The target is an IPExxxVDY family protein from an unclassified Bacteroides.

Target sequence: MILYLLTMPKKVHKLTEKEDYRFRLAGISSAENDYRLSWSLNQILGINLVRMDNLEIYHKRLDDKQTFSQFEYFDEETLLQYRLISNRSVNGYLLEEMTNLDYLLQISGDMDEGWLESLLEKINSIDGVILAFLIDPTTLKSRKKLLQ

Starting minibinder sequence: NNDDPYTDNTPEEEEQARKNQIIFLKQALAHRGRAVDAQLERLRDALKNMDLSKEDRKEVKDEIEHIEKRFAKKKKHQEARLAGL

Folding the sequences together gives this model.
């Protein structure tokens, strides 16, 4: 009995040791503009991010809206939704906890951890990407901004 | 009002976020470095342990050098960005 539990593959058994949430989040440090980065992601990942209307967030202290560019793609084969969002606006940051972050890649759907590690390896191979890394959204005060 | 749970940071919270960000990004960079090391180890093992053609051997050596140079450049860039925080 106990040996079966100890020999269960980690990927199959409770890969969700993190809190259950609706998306996975990667931060991307890059000096490229959003169209150039989206193009690079499309090439390396085999997806088709398309520019959408800006994400608009009201900022109470500024008494003004902040706008962030975003691109989206739904992959009908994997049932994954990709969303590339700028962390920068002319008047602030989407994630104020992470001002040294240029972009967020939000991926919604069911994916295994090995696939996600592979994805990050591909993104980190892009010449215009300085660093791509996973962010645990449960540690972010601002995570609800990403549910729009 | 029941719609916006966001709270703006105080100056003290902004400073703590900056410190936390530096720690986190240093850890993320180190994690990336370990992934690069593992990739390089696999390529070096192939050079030592596989019966590769001359052409294939050169391609593997070129890839090792490419990965090393690219990561060194990116690591230096990220460290410079962190030093500006």
């Amino acid at each position: 009995m106990i040996l079966y539990l100890l020999t269960m593959p980690k990927k199959v058994h409770k890969l969700t040791e993190k809190e259950d949430y609706r998306f996975r989040l990667a931060g991307i440090s890059s000096a490229e503009n959003d169209y150039r980065l989206s193009w690079s992601l499309n090439q390396i990942l085999g997806i088709n991010l398309v520019r959408m209307d800006n994400l608009e967030i009201y900022h109470k202290r500024l008494d003004d809206k902040q706008t962030f560019s975003q691109f989206e793609y739904f992959d009908e084969e994997t049932l994954l939704q990709y969303r590339l969002i700028s962390n920068r606006s002319v008047n602030g940051y989407l994630l104020e906890e992470m001002t040294n972050l240029d972009y967020l890649l939000q991926i919604s759907g069911d994916m295994d951890e090995g696939w996600l590690e592979s994805l990050l390896e591909k993104i980190n191979s892009i010449d215009g990407v300085i660093l791509a890394f996973l962010i645990d959204p449960t540690t972010l005060k601002s995570r609800k901004k990403l549910l729009q | 009002n029941n719609d916006d749970p966001y709270t703006d940071n105080t100056p003290e919270e902004e400073e703590q976020a900056r410190k936390n960000q530096i720690i986190f990004l240093k850890q993320a960079l180190a994690h990336r470095g370990r992934a690069v090391d593992a990739q390089l180890e696999r390529l070096r093992d192939a050079l030592k342990n596989m019966d590769l053609s001359k052409e294939d051997r050169k391609e593997v050596k070129d890839e090792i050098e490419h990965i090393e140079k690219r990561f060194a450049k990116k690591k230096k860039h990220q460290e410079a960005r962190l030093a500006g925080l």

Every structure and outcome here reflects a computed view of the interface, not a laboratory measurement.

The first design, Q39F+R70K, sharply reduces predicted binding relative to the start. The binder's Q39, in helix 1, only grazes target E121, while its R70, in helix 2, hydrogen-bonds to the backbone of target S125 and forms a salt bridge with D127. The variant has no reliable placement, and neither edit can be blamed alone. The start remains the running best.

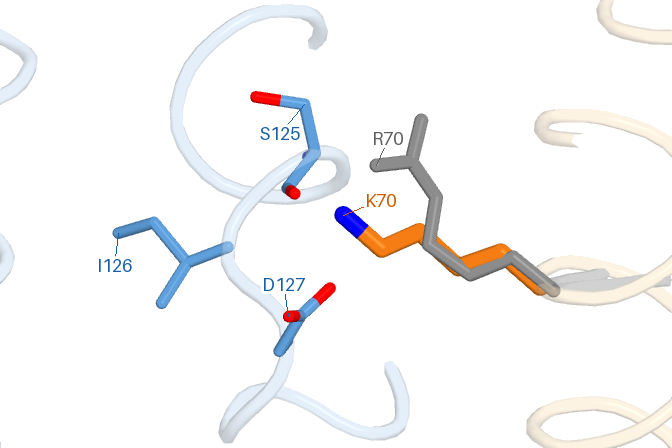
R70K on the earlier pose near target S125 and D127, with the old side chain gray, the new one orange and target residues blue. These views use one predicted model apiece and draw its polar contacts as dashes; the discussion ignores those that don't recur across predictions.

For R32H, in helix 1, the computed verdict is inconsequential. Histidine lies against target N124 and L131 as arginine does, so a shorter polar side chain appears adequate. Some contacts elsewhere lapse, including the salt bridge from binder E13 to target K141, and the edit is not kept.

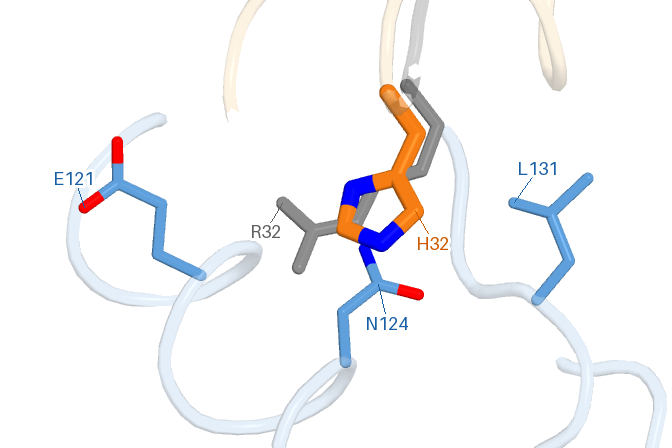
R32H beside target E121, N124 and L131.

Swapped into the running best, Q78R severely impairs predicted binding. The glutamine, in helix 2, rests on the target's strand residues I130 and L131, whereas arginine yields no dependable complex. A longer, charged side chain may be hard to accommodate on this nonpolar patch.

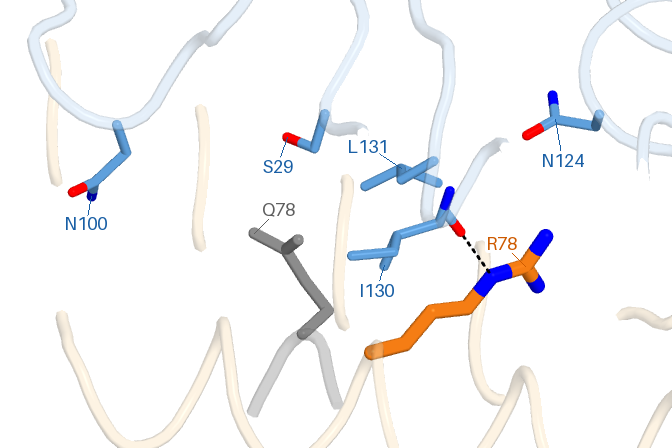
Q78R with target N100, I130 and L131.

The predicted effect of Y6E+R81G is strongly unfavorable. In the binder's N-terminal loop, Y6 leans on target S142 and K145. Its R81, in helix 2, pairs with target D102, hydrogen-bonds to the N100 backbone and touches I130. Replacing both leaves the docking uncertain, and either loss could be responsible.

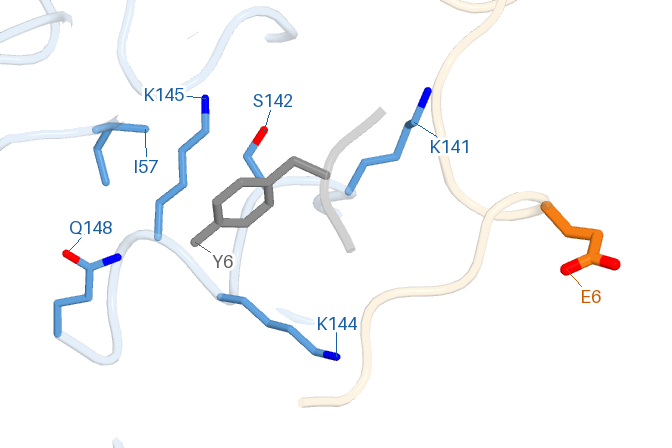
Y6E on the earlier pose, near target S142 and K145.

What Q39Y does to modelled binding is reduce it greatly. The glutamine's glancing contact with target E121 does not explain why the variant finds no convincing pose. Both designs with an aromatic ring here fare badly, so Q39F may have been enough to account for the first result.

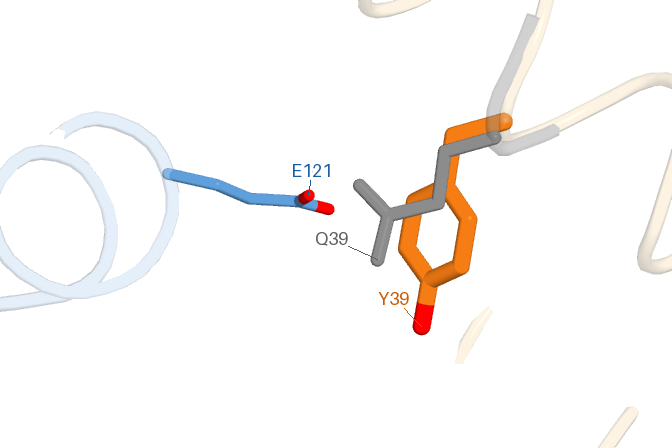
Q39Y on the earlier pose, beside target E121.

The prediction judges A28I highly detrimental. This helix 1 alanine sits against the ring of target F133, and with isoleucine no trustworthy arrangement emerges. The helix probably approaches so closely that a methyl group fits where a branched side chain cannot.

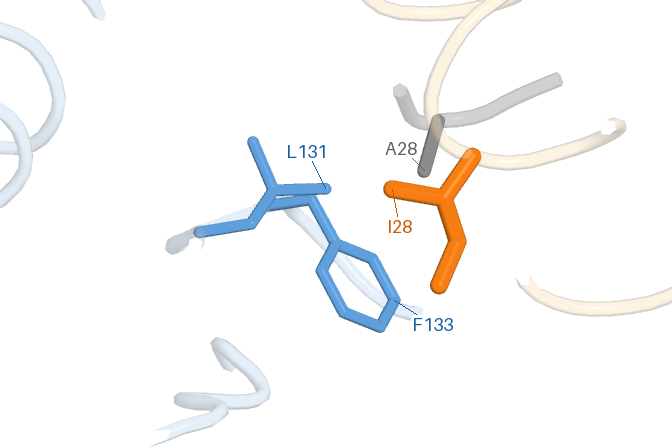
A28I facing target L131 and F133.

Introduced into the running best, K74F badly weakens predicted binding. From helix 2, the lysine hydrogen-bonds to the backbone of target N124, I126 and V129 and lies along D127, V129 and I130. An ammonium group suits the carbonyl oxygens exposed where a target helix ends. Phenylalanine cannot donate such bonds, which plausibly explains why the variant cannot be placed with confidence.

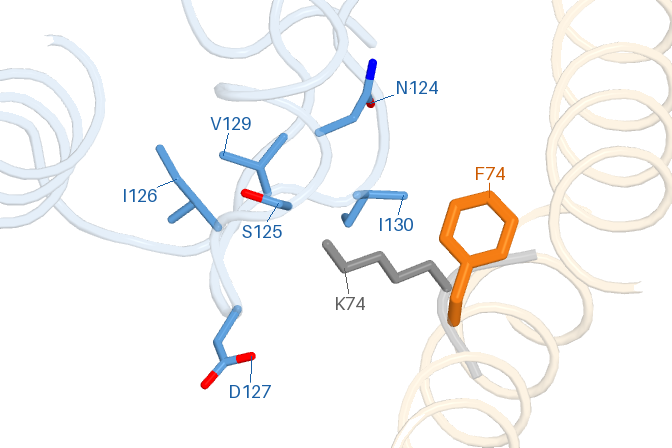
K74F among target N124, I126, V129 and I130.

The effect of N9G+F24D is neutral for predicted binding. The binder's loop gives up the hydrogen bond from N9 to target K141, and aspartate in helix 1 loses the phenylalanine's packing against target M98 and F133. New contacts from binder A17 and Q21 to target E97 may compensate. Neither original side chain seems indispensable, but the edits are not retained.

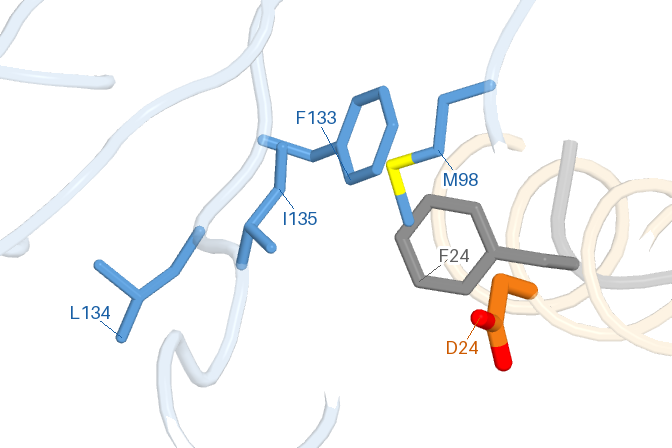
F24D near target M98 and F133.

Relative to the running best, Y6W+N9K lowers predicted binding steeply. These loop edits replace the tyrosine lying on target S142 and K145 and the asparagine bonded to target K141, and no clear pose results. The larger ring may fit poorly, or lysine may repel target K141; the design does not separate these possibilities.

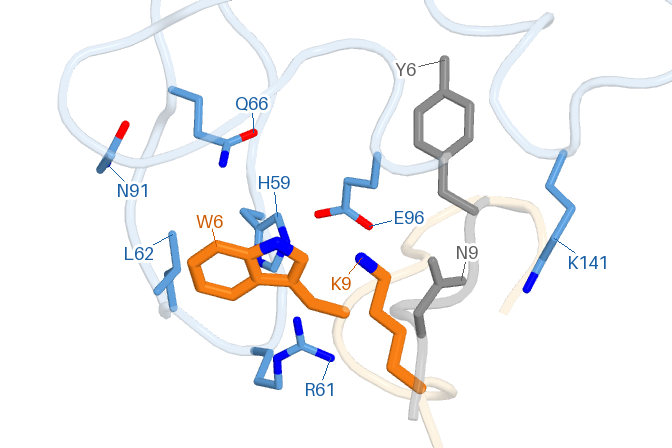
Y6W+N9K on the earlier pose, with target H59, R61, E96 and K141.

For F24I+K73R, the computed verdict is beneficial. Isoleucine preserves the nonpolar contact with target M98 and F133. In helix 2, arginine just reaches the target's acidic D127, where lysine has no steady partner. A better hydrophobic fit or added charge attraction could underlie the gain, despite lost polar contacts to target H59 and K141. Both edits are carried forward in the new running best.

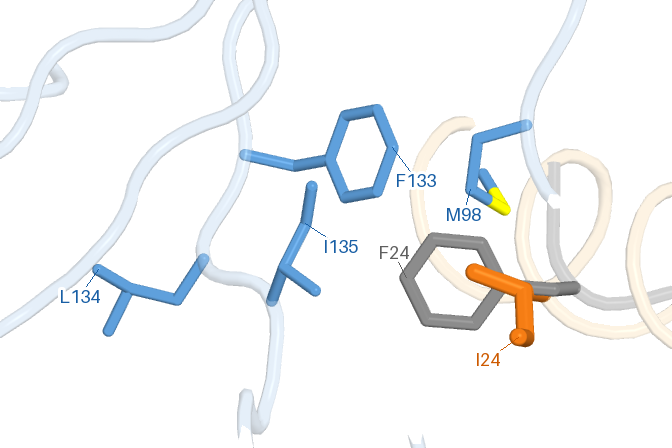
F24I against target M98 and F133.

Swapped into this running best, Q78Y impairs predicted binding. Tyrosine still covers target I130 and L131 but lacks the hydrogen bond that glutamine now makes to target N100, and binder Q21 also stops packing against that residue. Together with Q78R, this suggests a site suited to a modestly sized, neutral polar group.

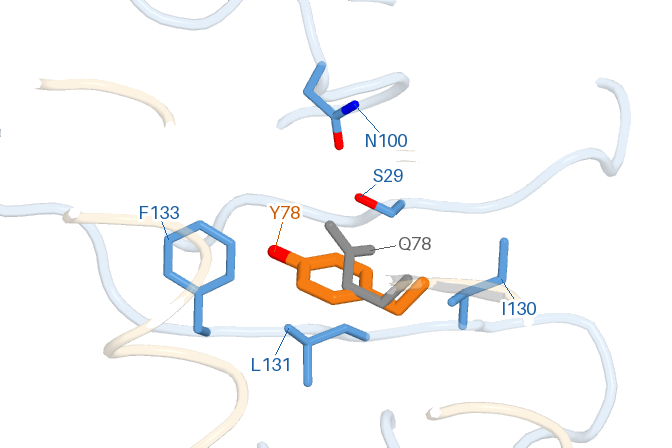
Q78Y beside target N100, I130 and L131.

The modelled effect of R32L is strongly unfavorable. Leucine touches target N124 and L131 just as arginine and histidine do, so local contacts do not explain the drop. Elsewhere, binder K74 loses its packing against target D127, V129 and I130, although binder R73 gains a salt bridge. A polar residue at position 32 may help keep the helices properly seated.

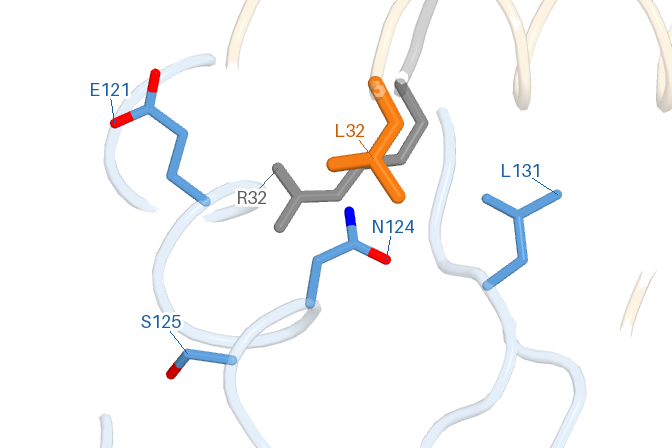
R32L next to target N124 and L131.

What R81Y does to predicted binding is reduce it sharply. Tyrosine keeps a hydrogen bond to the backbone of target N100 and settles against S29 and I130, but the salt bridge to target D102 disappears amid other shifts across the interface. That charge pair seems worth more than the added packing, even with the target's positive R88 nearby.

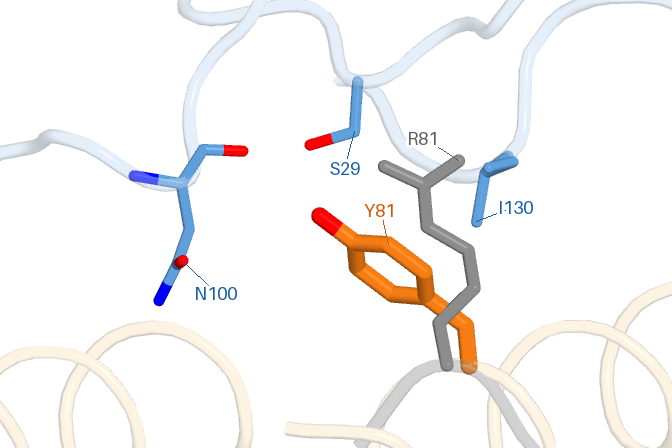
R81Y with target S29, N100 and I130, the old binder laid onto the new pose.

The prediction finds R70Q beneficial. In the running best, binder R70 contacts target S125 but no longer pairs with D127. Glutamine retains the hydrogen bond to the S125 backbone, while binder R73 gains both a salt bridge to target D127 and a hydrogen bond to its backbone. Removing a neighboring positive charge may free R73 to engage. This design becomes the running best.

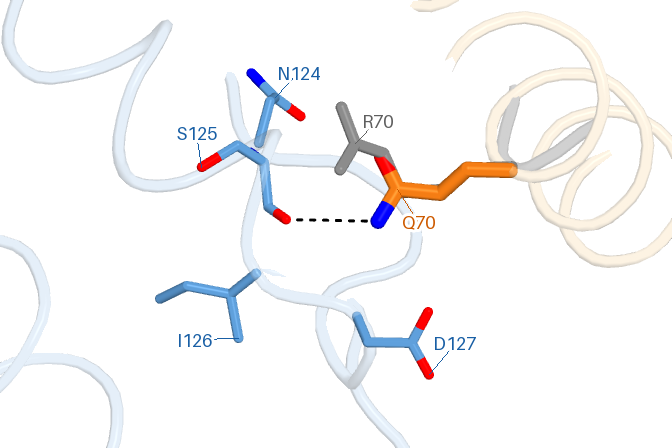
R70Q near target S125 and D127.

Placed in that design, K74Q weakens predicted binding. Glutamine still bonds to the backbone of target N124 and V129 and touches I130, but it misses I126, and binder R73 loses its bond to the backbone of target D127. A neutral amide appears to be only a partial substitute for lysine's reach and charge.

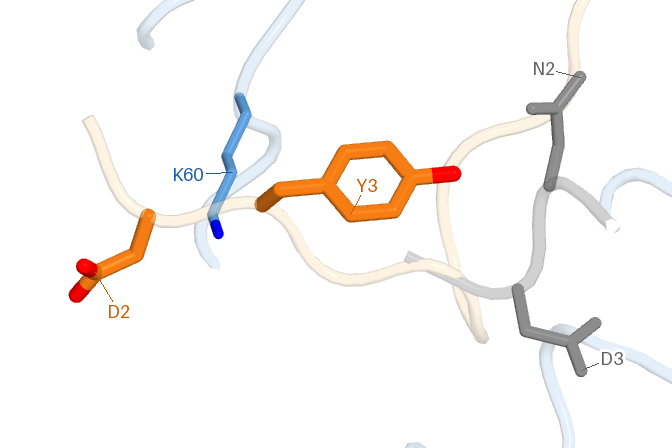
K74Q with target N124, I126, V129 and I130, the old binder laid onto the new pose.

The computed effect of N2D+D3Y is neutral. Both original residues, at the binder's N-terminus, merely brush target K141. Afterward the new aspartate skims target K60 and the tyrosine has no lasting partner, consistent with a peripheral segment. Neither edit is kept.

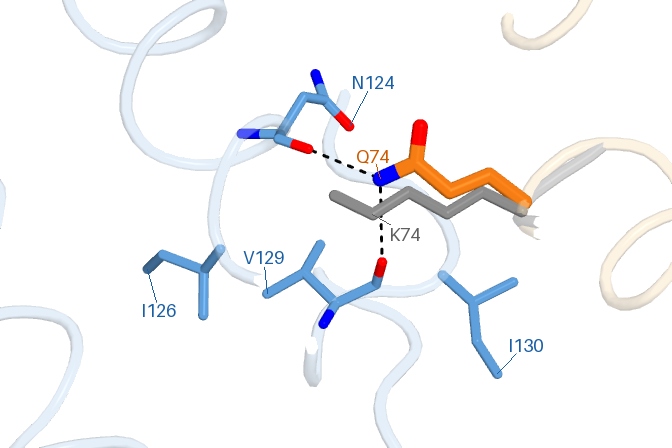
N2D+D3Y near target K60, the old binder laid onto the new pose.

Relative to the running best, L82I does essentially nothing to predicted binding. The leucine, late in helix 2, makes no stable target contact, and isoleucine scarcely reaches target N100. The exchange probably lies too far from the contact surface to matter, and leucine stays.

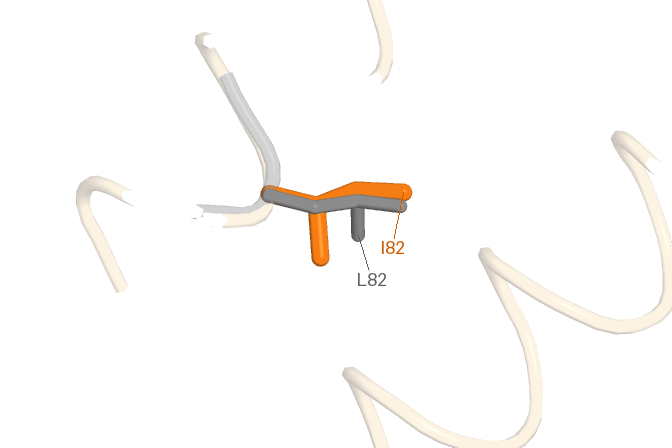
L82I, with no target residue close enough to be drawn.

For D8W, the modelled verdict is inconsequential. The binder's loop aspartate forms a salt bridge with target R61, whereas tryptophan only brushes R61, E96 and K141. Binder T7 comes to rest against target R61, perhaps offsetting the loss. The edit is not adopted.

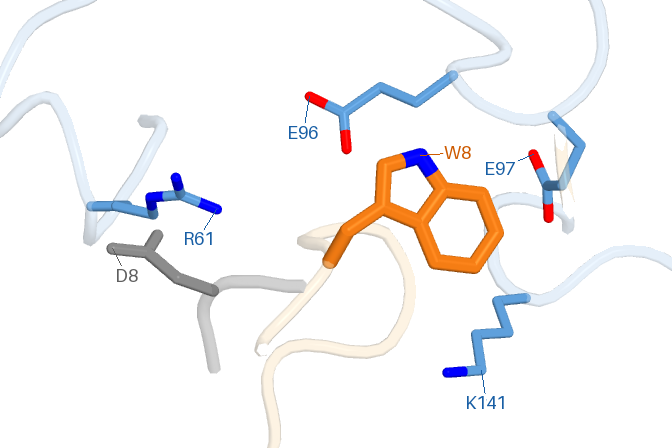
D8W with target R61, E96 and K141, the old binder laid onto the new pose.

The best design overall carries F24I+R70Q+K73R. It is predicted to bind far better than the start, and its interface is modelled with confidence.

Final sequence: NNDDPYTDNTPEEEEQARKNQIIILKQALAHRGRAVDAQLERLRDALKNMDLSKEDRKEVKDEIEHIEKQFARKKKHQEARLAGL

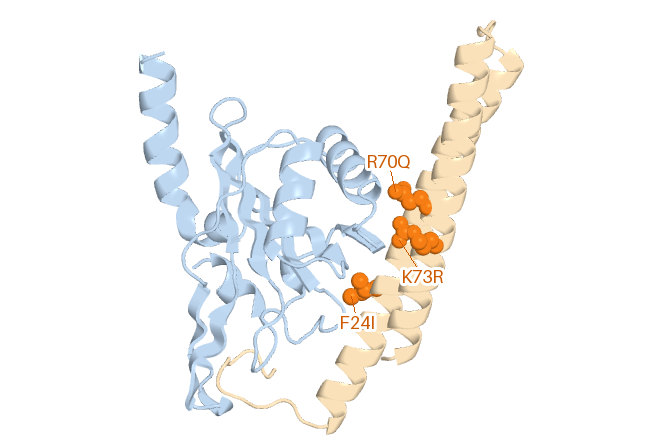
The final complex, with the target pale blue, the binder pale orange and the side chains of F24I+R70Q+K73R as orange spheres.

The predictions favor a binder that covers the target's nonpolar M98, I130, L131 and F133 and surrounds them with hydrogen bonds to exposed backbone. On binder helix 1, this means a small A28 against target F133, with L25 and the more tolerant position 24, here isoleucine, supplying hydrophobic contact. The amide of binder Q21 bonds to the backbone of target T99 and N100, though no edit tests it, and binder position 32 does better with arginine or histidine than with leucine.

On helix 2, the predictions favor precisely placed donors and charges: lysine at 74 for the backbone of target N124, I126 and V129, arginine at 81 for target D102, and arginine at 73 for target D127, alongside neutral glutamines at 70 and 78. They disfavor added bulk at binder positions 28 and 78, aromatic rings at 39, and replacement of K74 or R81. Binder positions 2, 3, 8 and 82 tolerate the edits tried, while Y6, changed only in pairs that fare badly, is safest left in place.